Client: The target is a bacterial methyl-accepting chemotaxis sensory transducer: MGLFDSFKKNSSAAPAATTANNPDTQELDFMSAIEAHVRWKVRLENYIDGNNAEKLDPDIVCQDNQCILGKWIYGAGQKYKDNPLFEEIRVVHTDFHKGAAQIIRMSDAGEKTAAMDMVQRGDHYKNSQRIKSKLARLHIELKGGEE

The starting minibinder is: QEEEADAEKYLEKIKRYIDEIYEEMADDREGRALLKKFLKVIRKIARGKTKKAAYKKLKKLVKELREKIEKLEEARFIWDQMIIELYYLIEKRQ

Computed backbone of the complex, before any changes:
Amino acid sequence: MGLFDSFKKNSSAAPAATTANNPDTQELDFMSAIEAHVRWKVRLENYIDGNNAEKLDPDIVCQDNQCILGKWIYGAGQKYKDNPLFEEIRVVHTDFHKGAAQIIRMSDAGEKTAAMDMVQRGDHYKNSQRIKSKLARLHIELKGGEE
Amino acid sequence: QEEEADAEKYLEKIKRYIDEIYEEMADDREGRALLKKFLKVIRKIARGKTKKAAYKKLKKLVKELREKIEKLEEARFIWDQMIIELYYLIEKRQ
Repeated sequence: MGLFDSFKKNSSAAPAATTANNPDTQELDFMSAIEAHVRWKVRLENYIDGNNAEKLDPDIVCQDNQCILGKWIYGAGQKYKDNPLFEEIRVVHTDFHKGAAQIIRMSDAGEKTAAMDMVQRGDHYKNSQRIKSKLARLHIELKGGEE
Repeated sequence: QEEEADAEKYLEKIKRYIDEIYEEMADDREGRALLKKFLKVIRKIARGKTKKAAYKKLKKLVKELREKIEKLEEARFIWDQMIIELYYLIEKRQ
């Protein structure tokens, strides 16, 4: 159980995300949010390859309000609603979840090469990089101070 | 020492991305000058002991460069990757 205990605490795994670290009421942990989206790439790759017994339901994955970042966006993050970068993050994050769900559906339909291409170099990959970059930009804005 | 080695690795990645963006800005002397100022601030952050004034300047330069980068399709993805590495550098130097 060693190394997985830390992942369980900070990962987007359903049990940990619902009970610990209340990000929807407090400041976002930007590192955790960025790393969660990095992990999605590996998660989707493993799903397509069949290397992981994990079942992914695209109807659940498409929901952008269940993960740590989504809970923050629709909760405590609303204090930044007048910041254009916050709205950019919300939009790209919604598209990321839709793209992940589409990739799962493509893989389940047997289109594994196309699904892998989307994860590794296609629009979903580009959206993943855009989310991480925009989160990093918001962090830089906050570190540079209000006013 | 381990933090300095990690910060240096992120800085090297950032430098390579900035060189690529610099080449894409061949027709934009102002943009190239902003990139040079940007890298100077990033090097200061990489050395540690960074004050709020450096992060204020970083915020301003990120905003100014973003306006120019949005007009350069080939540079937009490279910029995103560079910004991600910059985030990791900042976290290592906290």

Consultant: All structures and outcomes here are computed rather than measured, so real binding may differ.

Client: What does Y88L, in the binder's helix 4, do?

Consultant: Computed binding goes down. Tyrosine and leucine both rest against target M31, so the contacts don't explain the loss, though the broader ring may cover that surface better. The starting sequence remains the working design.

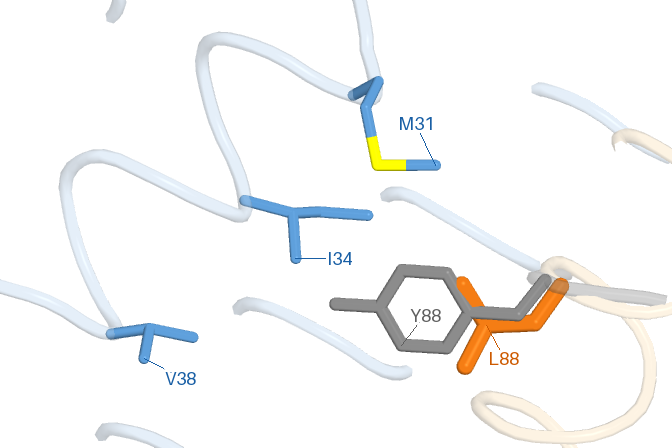
Y88L near target M31, I34 and V38, with the old side chain gray, the new one orange and target residues blue. In every panel, a dashed line is a polar contact in that particular model; the text goes by what most predictions agree on, which may be fewer bonds.

Client: What about L58A+I83D+Y87F, across helices 3 and 4?

Consultant: This variant is a far poorer predicted binder and is dropped. In the working design, L58 meets target I140 and I83 meets target S133. Y87 nestles among target F30, M31, I34, A136 and H139, hydrogen bonding to the M31 backbone. The variant cannot be placed reliably. Trimming a hydrophobic contact and burying a charge could both hurt, but neither is isolated.

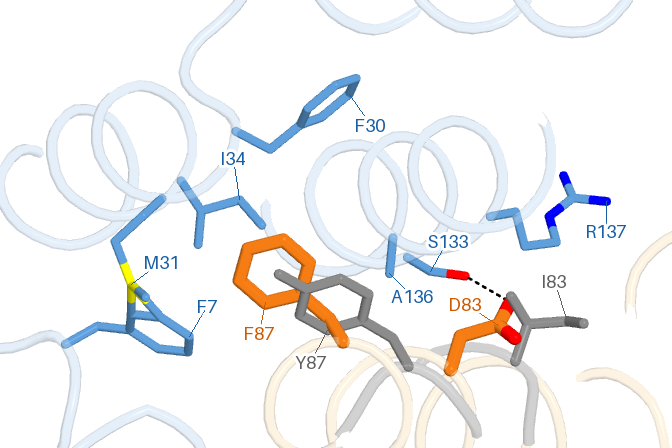
Y87F and I83D with target F30, M31, I34, S133, A136 and R137.

Client: And R66G, in helix 3?

Consultant: It is predicted to be helpful and joins the working design. R66 presses against target R137, putting like charges together. Glycine hardly reaches that residue, while binder V62 now settles against it and binder E70 gains salt bridges to target K134 and R137. Relief from repulsion and crowding probably outweighs glycine's usual cost to a helix.

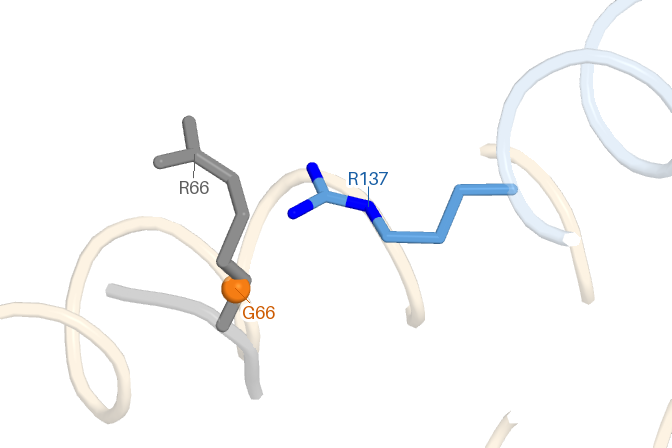
R66G beside target R137.

Client: How does V62T, a helical turn away, fare?

Consultant: Computed binding is about the same, so valine stays. Both side chains lie against target R137. They share a branched shape and a similar size, which may be why the added hydroxyl is tolerated.

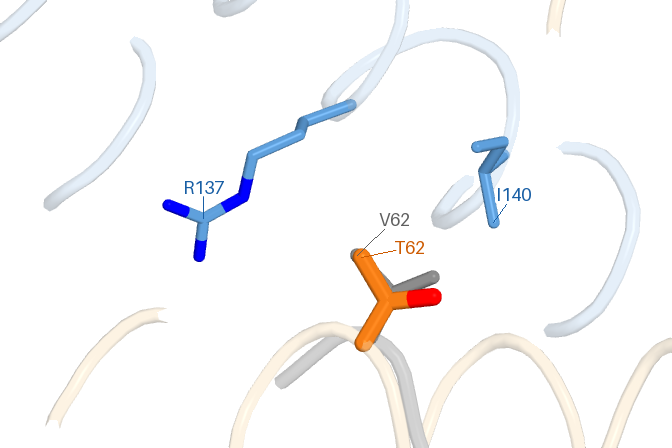
V62T with target R137 and I140.

Client: What happens with Y55H+D80A+I84E?

Consultant: It underperforms badly in silico and is set aside. Beforehand, Y55 in helix 3 leans on target K143. In helix 4, D80 touches target R130 and hydrogen bonds to target S133, while I84 lies across target Q129, K132 and S133. No dependable arrangement emerges afterward. Losing the hydrogen bond or charging a packed position might be responsible.

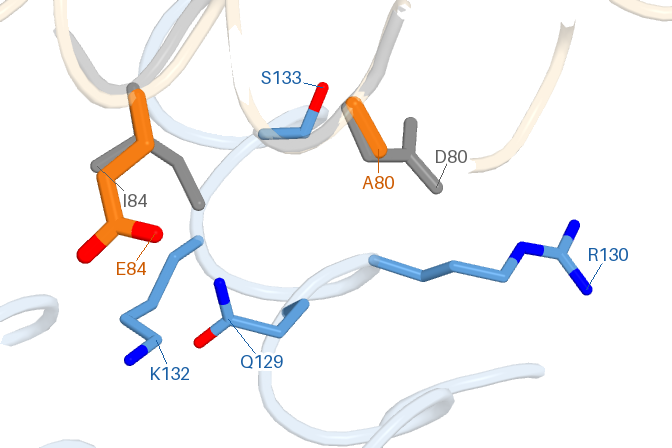
I84E and D80A, overlaid on the earlier design's pose, with target Q129, R130, K132 and S133.

Client: And V62T+W79F+I83A?

Consultant: That is expected to reduce affinity sharply, and is not kept. V62 contacts target R137, I83 contacts target S133 and R137, and W79 in helix 4 only grazes that pair. The variant's placement is uncertain. Since V62T alone changes little, suspicion falls on W79F, I83A or the combination.

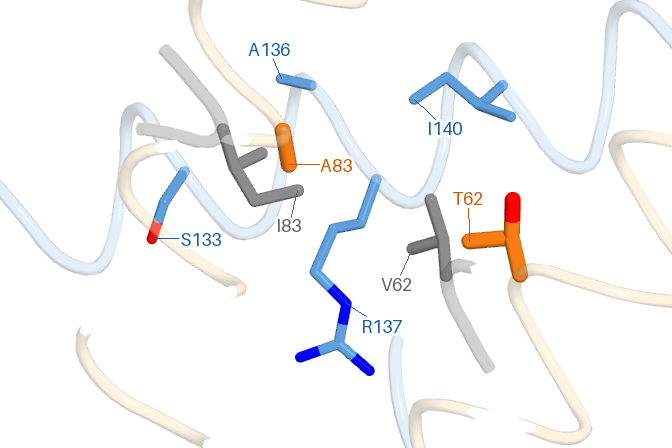
I83A and V62T with target S133, A136, R137 and I140.

Client: What does K59R+I84R+Q94M give?

Consultant: Computed binding goes down steeply, so the working design stands. K59 in helix 3 lies along target E141 and G144 and hydrogen bonds to the backbone of target G145. Q94, at the binder's tip, hydrogen bonds to target K143. The variant has no trustworthy bound structure. Arginine in place of I84 might repel neighboring target K132, but the other mutations could contribute.

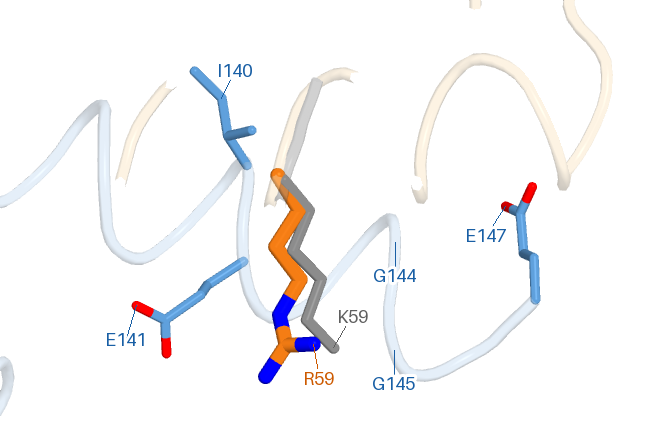
K59R with target I140, E141, G144, G145 and E147.

Client: How about R76E, in helix 4?

Consultant: It is predicted to be harmful and is not adopted. Neither side chain holds a steady contact with the target, yet binder E70 loses its salt bridge to target K134. The charge reversal seems to act indirectly.

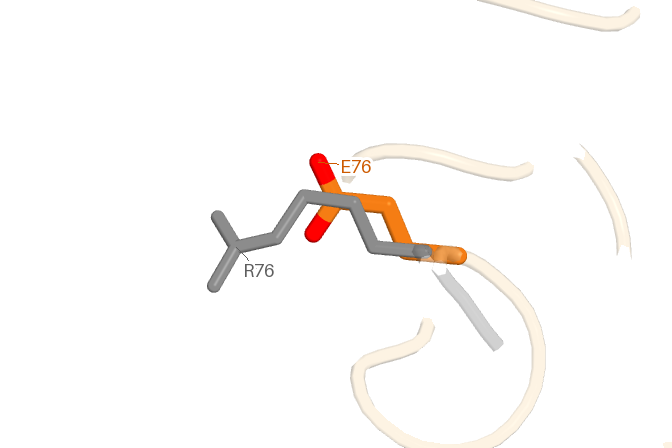
R76E, with no target residue close enough to draw.

Client: And D19E, in helix 1?

Consultant: This mutation is predicted to be harmless, with no gain, so D19 stays. The side chain lengthens and keeps its charge, and neither version consistently reaches the target.

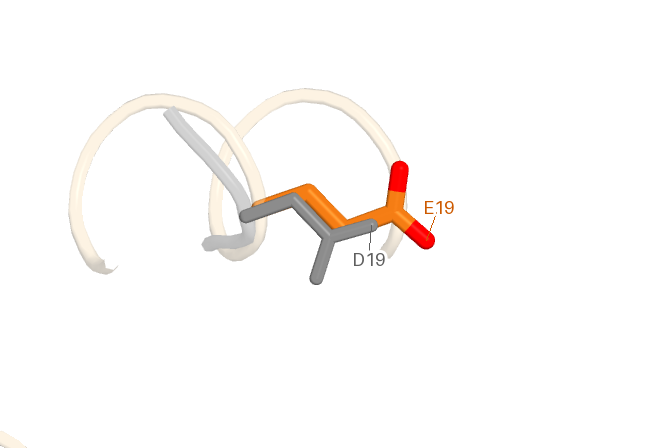
D19E, with no target residue within drawing range.

Client: What comes of K63H+D80W+I84N?

Consultant: It is a much poorer predicted binder and is discarded. K63 in helix 3 has no lasting target contact, whereas D80 and I84 both sit against target S133. The new contacts cannot be read with confidence. Plausibly, tryptophan crowds the spot where aspartate hydrogen bonds, and asparagine offers less nonpolar surface than isoleucine, though their effects cannot be separated.

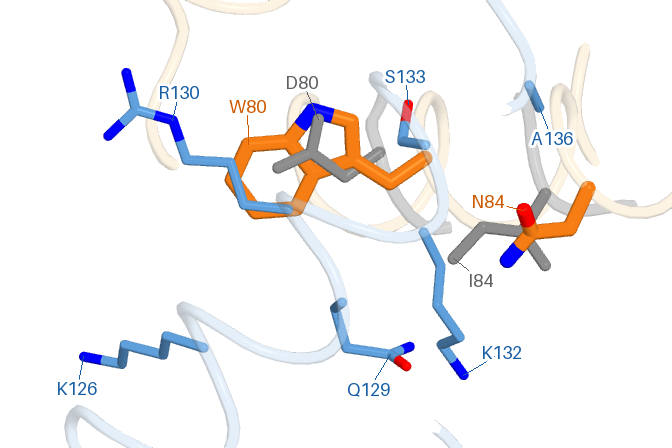
D80W and I84N with target K126, Q129, R130, K132, S133 and A136.

Client: What about R76E+Y87F+E91Q, all in helix 4?

Consultant: This variant outperforms the working design in silico and replaces it. F87 keeps tyrosine's contacts with target F30, M31, I34, A136 and H139 without the backbone hydrogen bond, suggesting that the ring is what this largely hydrophobic patch needs. Q91, like glutamate but uncharged, touches target M31 and hydrogen bonds to target H139. E76 just brushes target R130.

Elsewhere, binder V62 gains contact with target I140, while E70 loses its bridge to target K134 and D80 parts from target R130. R76E alone is unfavorable, so the gain presumably comes from one or both other mutations, or from the combination.

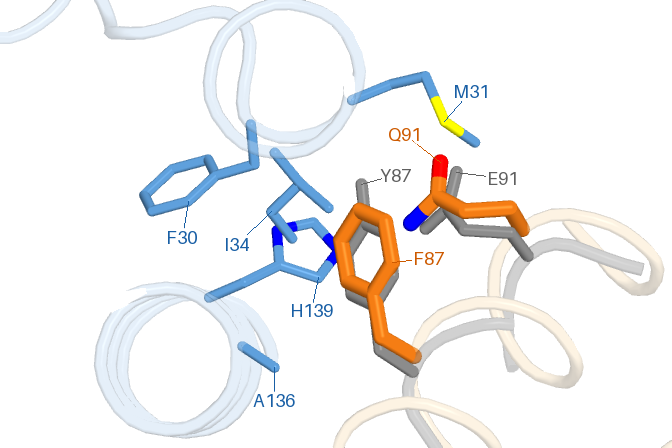
Y87F and E91Q with target F30, M31, I34, A136 and H139.

Client: And Y55A+K56H+F77L?

Consultant: Expected affinity is essentially unchanged, and the variant is not carried forward. In helix 3, Y55 rests on target K143 and K56 on target G144, while their replacements merely skim G144. In helix 4, F77 spans target Y125, K126 and Q129, of which leucine keeps only Q129. Binder I90 also leaves target K143. New contacts may compensate: D80 meets target Q129 and R130, and binder Q81 hydrogen bonds to target Y125.

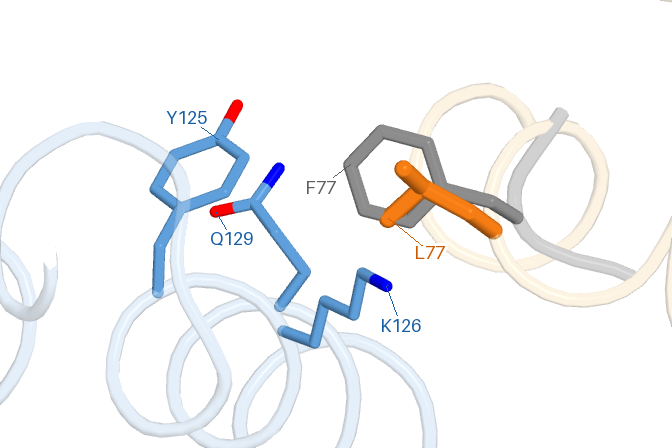
F77L with target Y125, K126 and Q129.

Client: What does I83A do alone?

Consultant: It is expected to reduce affinity, so isoleucine stays. I83 reaches both target S133 and R137, but alanine reaches only S133. The larger side chain probably fills space against the arginine's hydrocarbon stem. That loss may also contribute to the result for V62T+W79F+I83A.

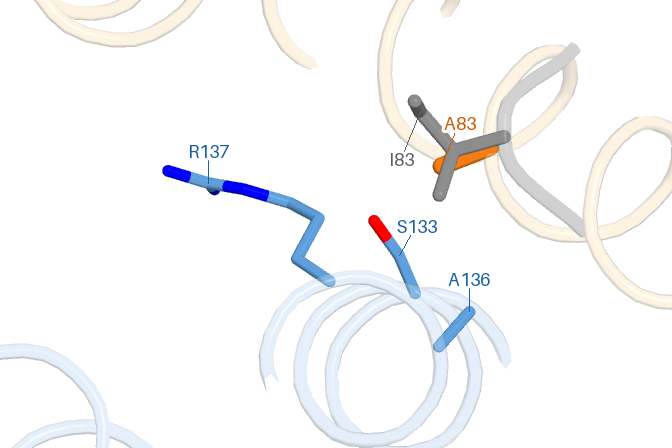
I83A with target S133, A136 and R137.

Client: How does F77M compare?

Consultant: Computed binding holds level, and F77 is retained. Methionine covers the same target residues, Y125, K126 and Q129, and binder D80 regains contact with target R130. Together with the leucine variant, this suggests that an aromatic ring is optional here.

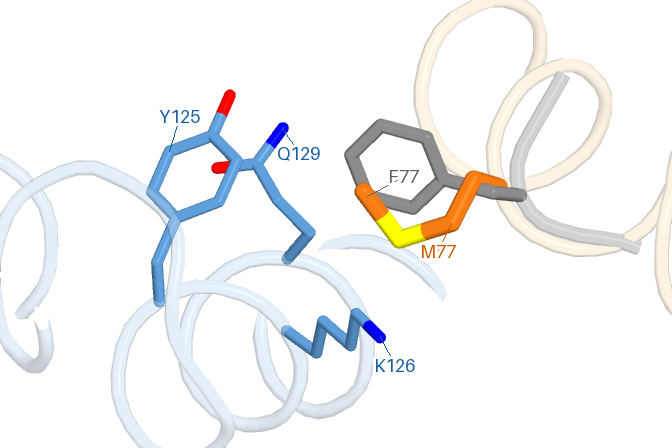
F77M with target Y125, K126 and Q129.

Client: And L86I, in helix 4?

Consultant: It performs about equally in silico, so L86 stays. Leucine sits against target I140, which isoleucine scarcely reaches. Binder I90 also loses contact with that residue, and E70 loses its bridge to target R137. The contacts don't explain why these losses cost so little.

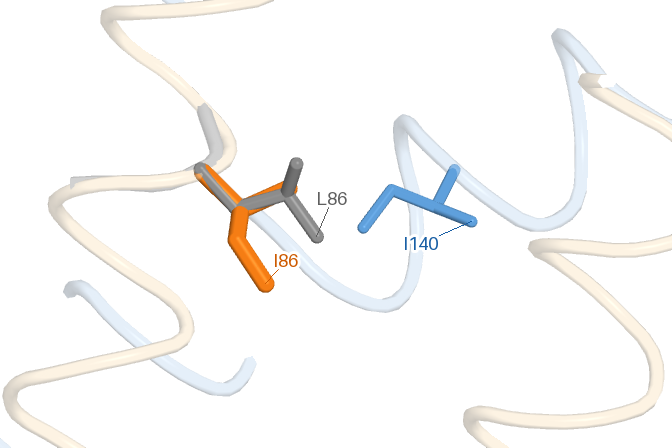
L86I beside target I140.

Client: Which design comes out best overall?

Consultant: The one carrying R66G+R76E+Y87F+E91Q, a far better predicted binder than the start, with a confidently modelled interface: QEEEADAEKYLEKIKRYIDEIYEEMADDREGRALLKKFLKVIRKIARGKTKKAAYKKLKKLVKELGEKIEKLEEAEFIWDQMIIELFYLIQKRQ

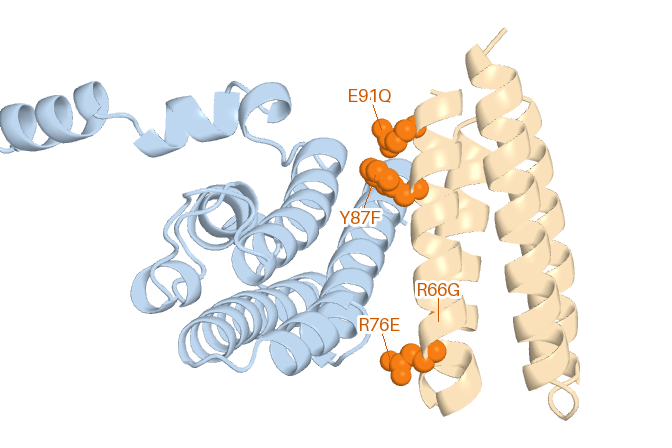
The final complex, with the target pale blue, the binder pale orange and side chains that differ from the start as orange spheres.

Client: So what does this target want from a binder?

Consultant: The predictions favor a largely hydrophobic face on helix 4, supported by helix 3. An aromatic ring at binder position 87 fills the patch around target F30, M31 and I34 and needs no hydroxyl. Beside it, tyrosine is preferred to leucine at 88, where it ends up hydrogen bonding to target E35, and neutral Q91 suffices to pair with target H139.

Around target S133, they favor isoleucine over alanine at binder position 83. Nonpolar I84 and hydrogen-bonding D80 also look worth keeping, though that evidence comes only from combined mutations. Near target R137, they favor glycine over arginine at binder position 66, with acidic E70 nearby. Binder L58, V62, L86 and I90 surround target I140 with nonpolar side chains, and there is some latitude at 62 and 86, as there is at 55, 56 and 77.

The predictions argue against crowding target R137 with a positive charge, shrinking binder I83, or combining mutations that put charged or polar side chains at 83 or 84.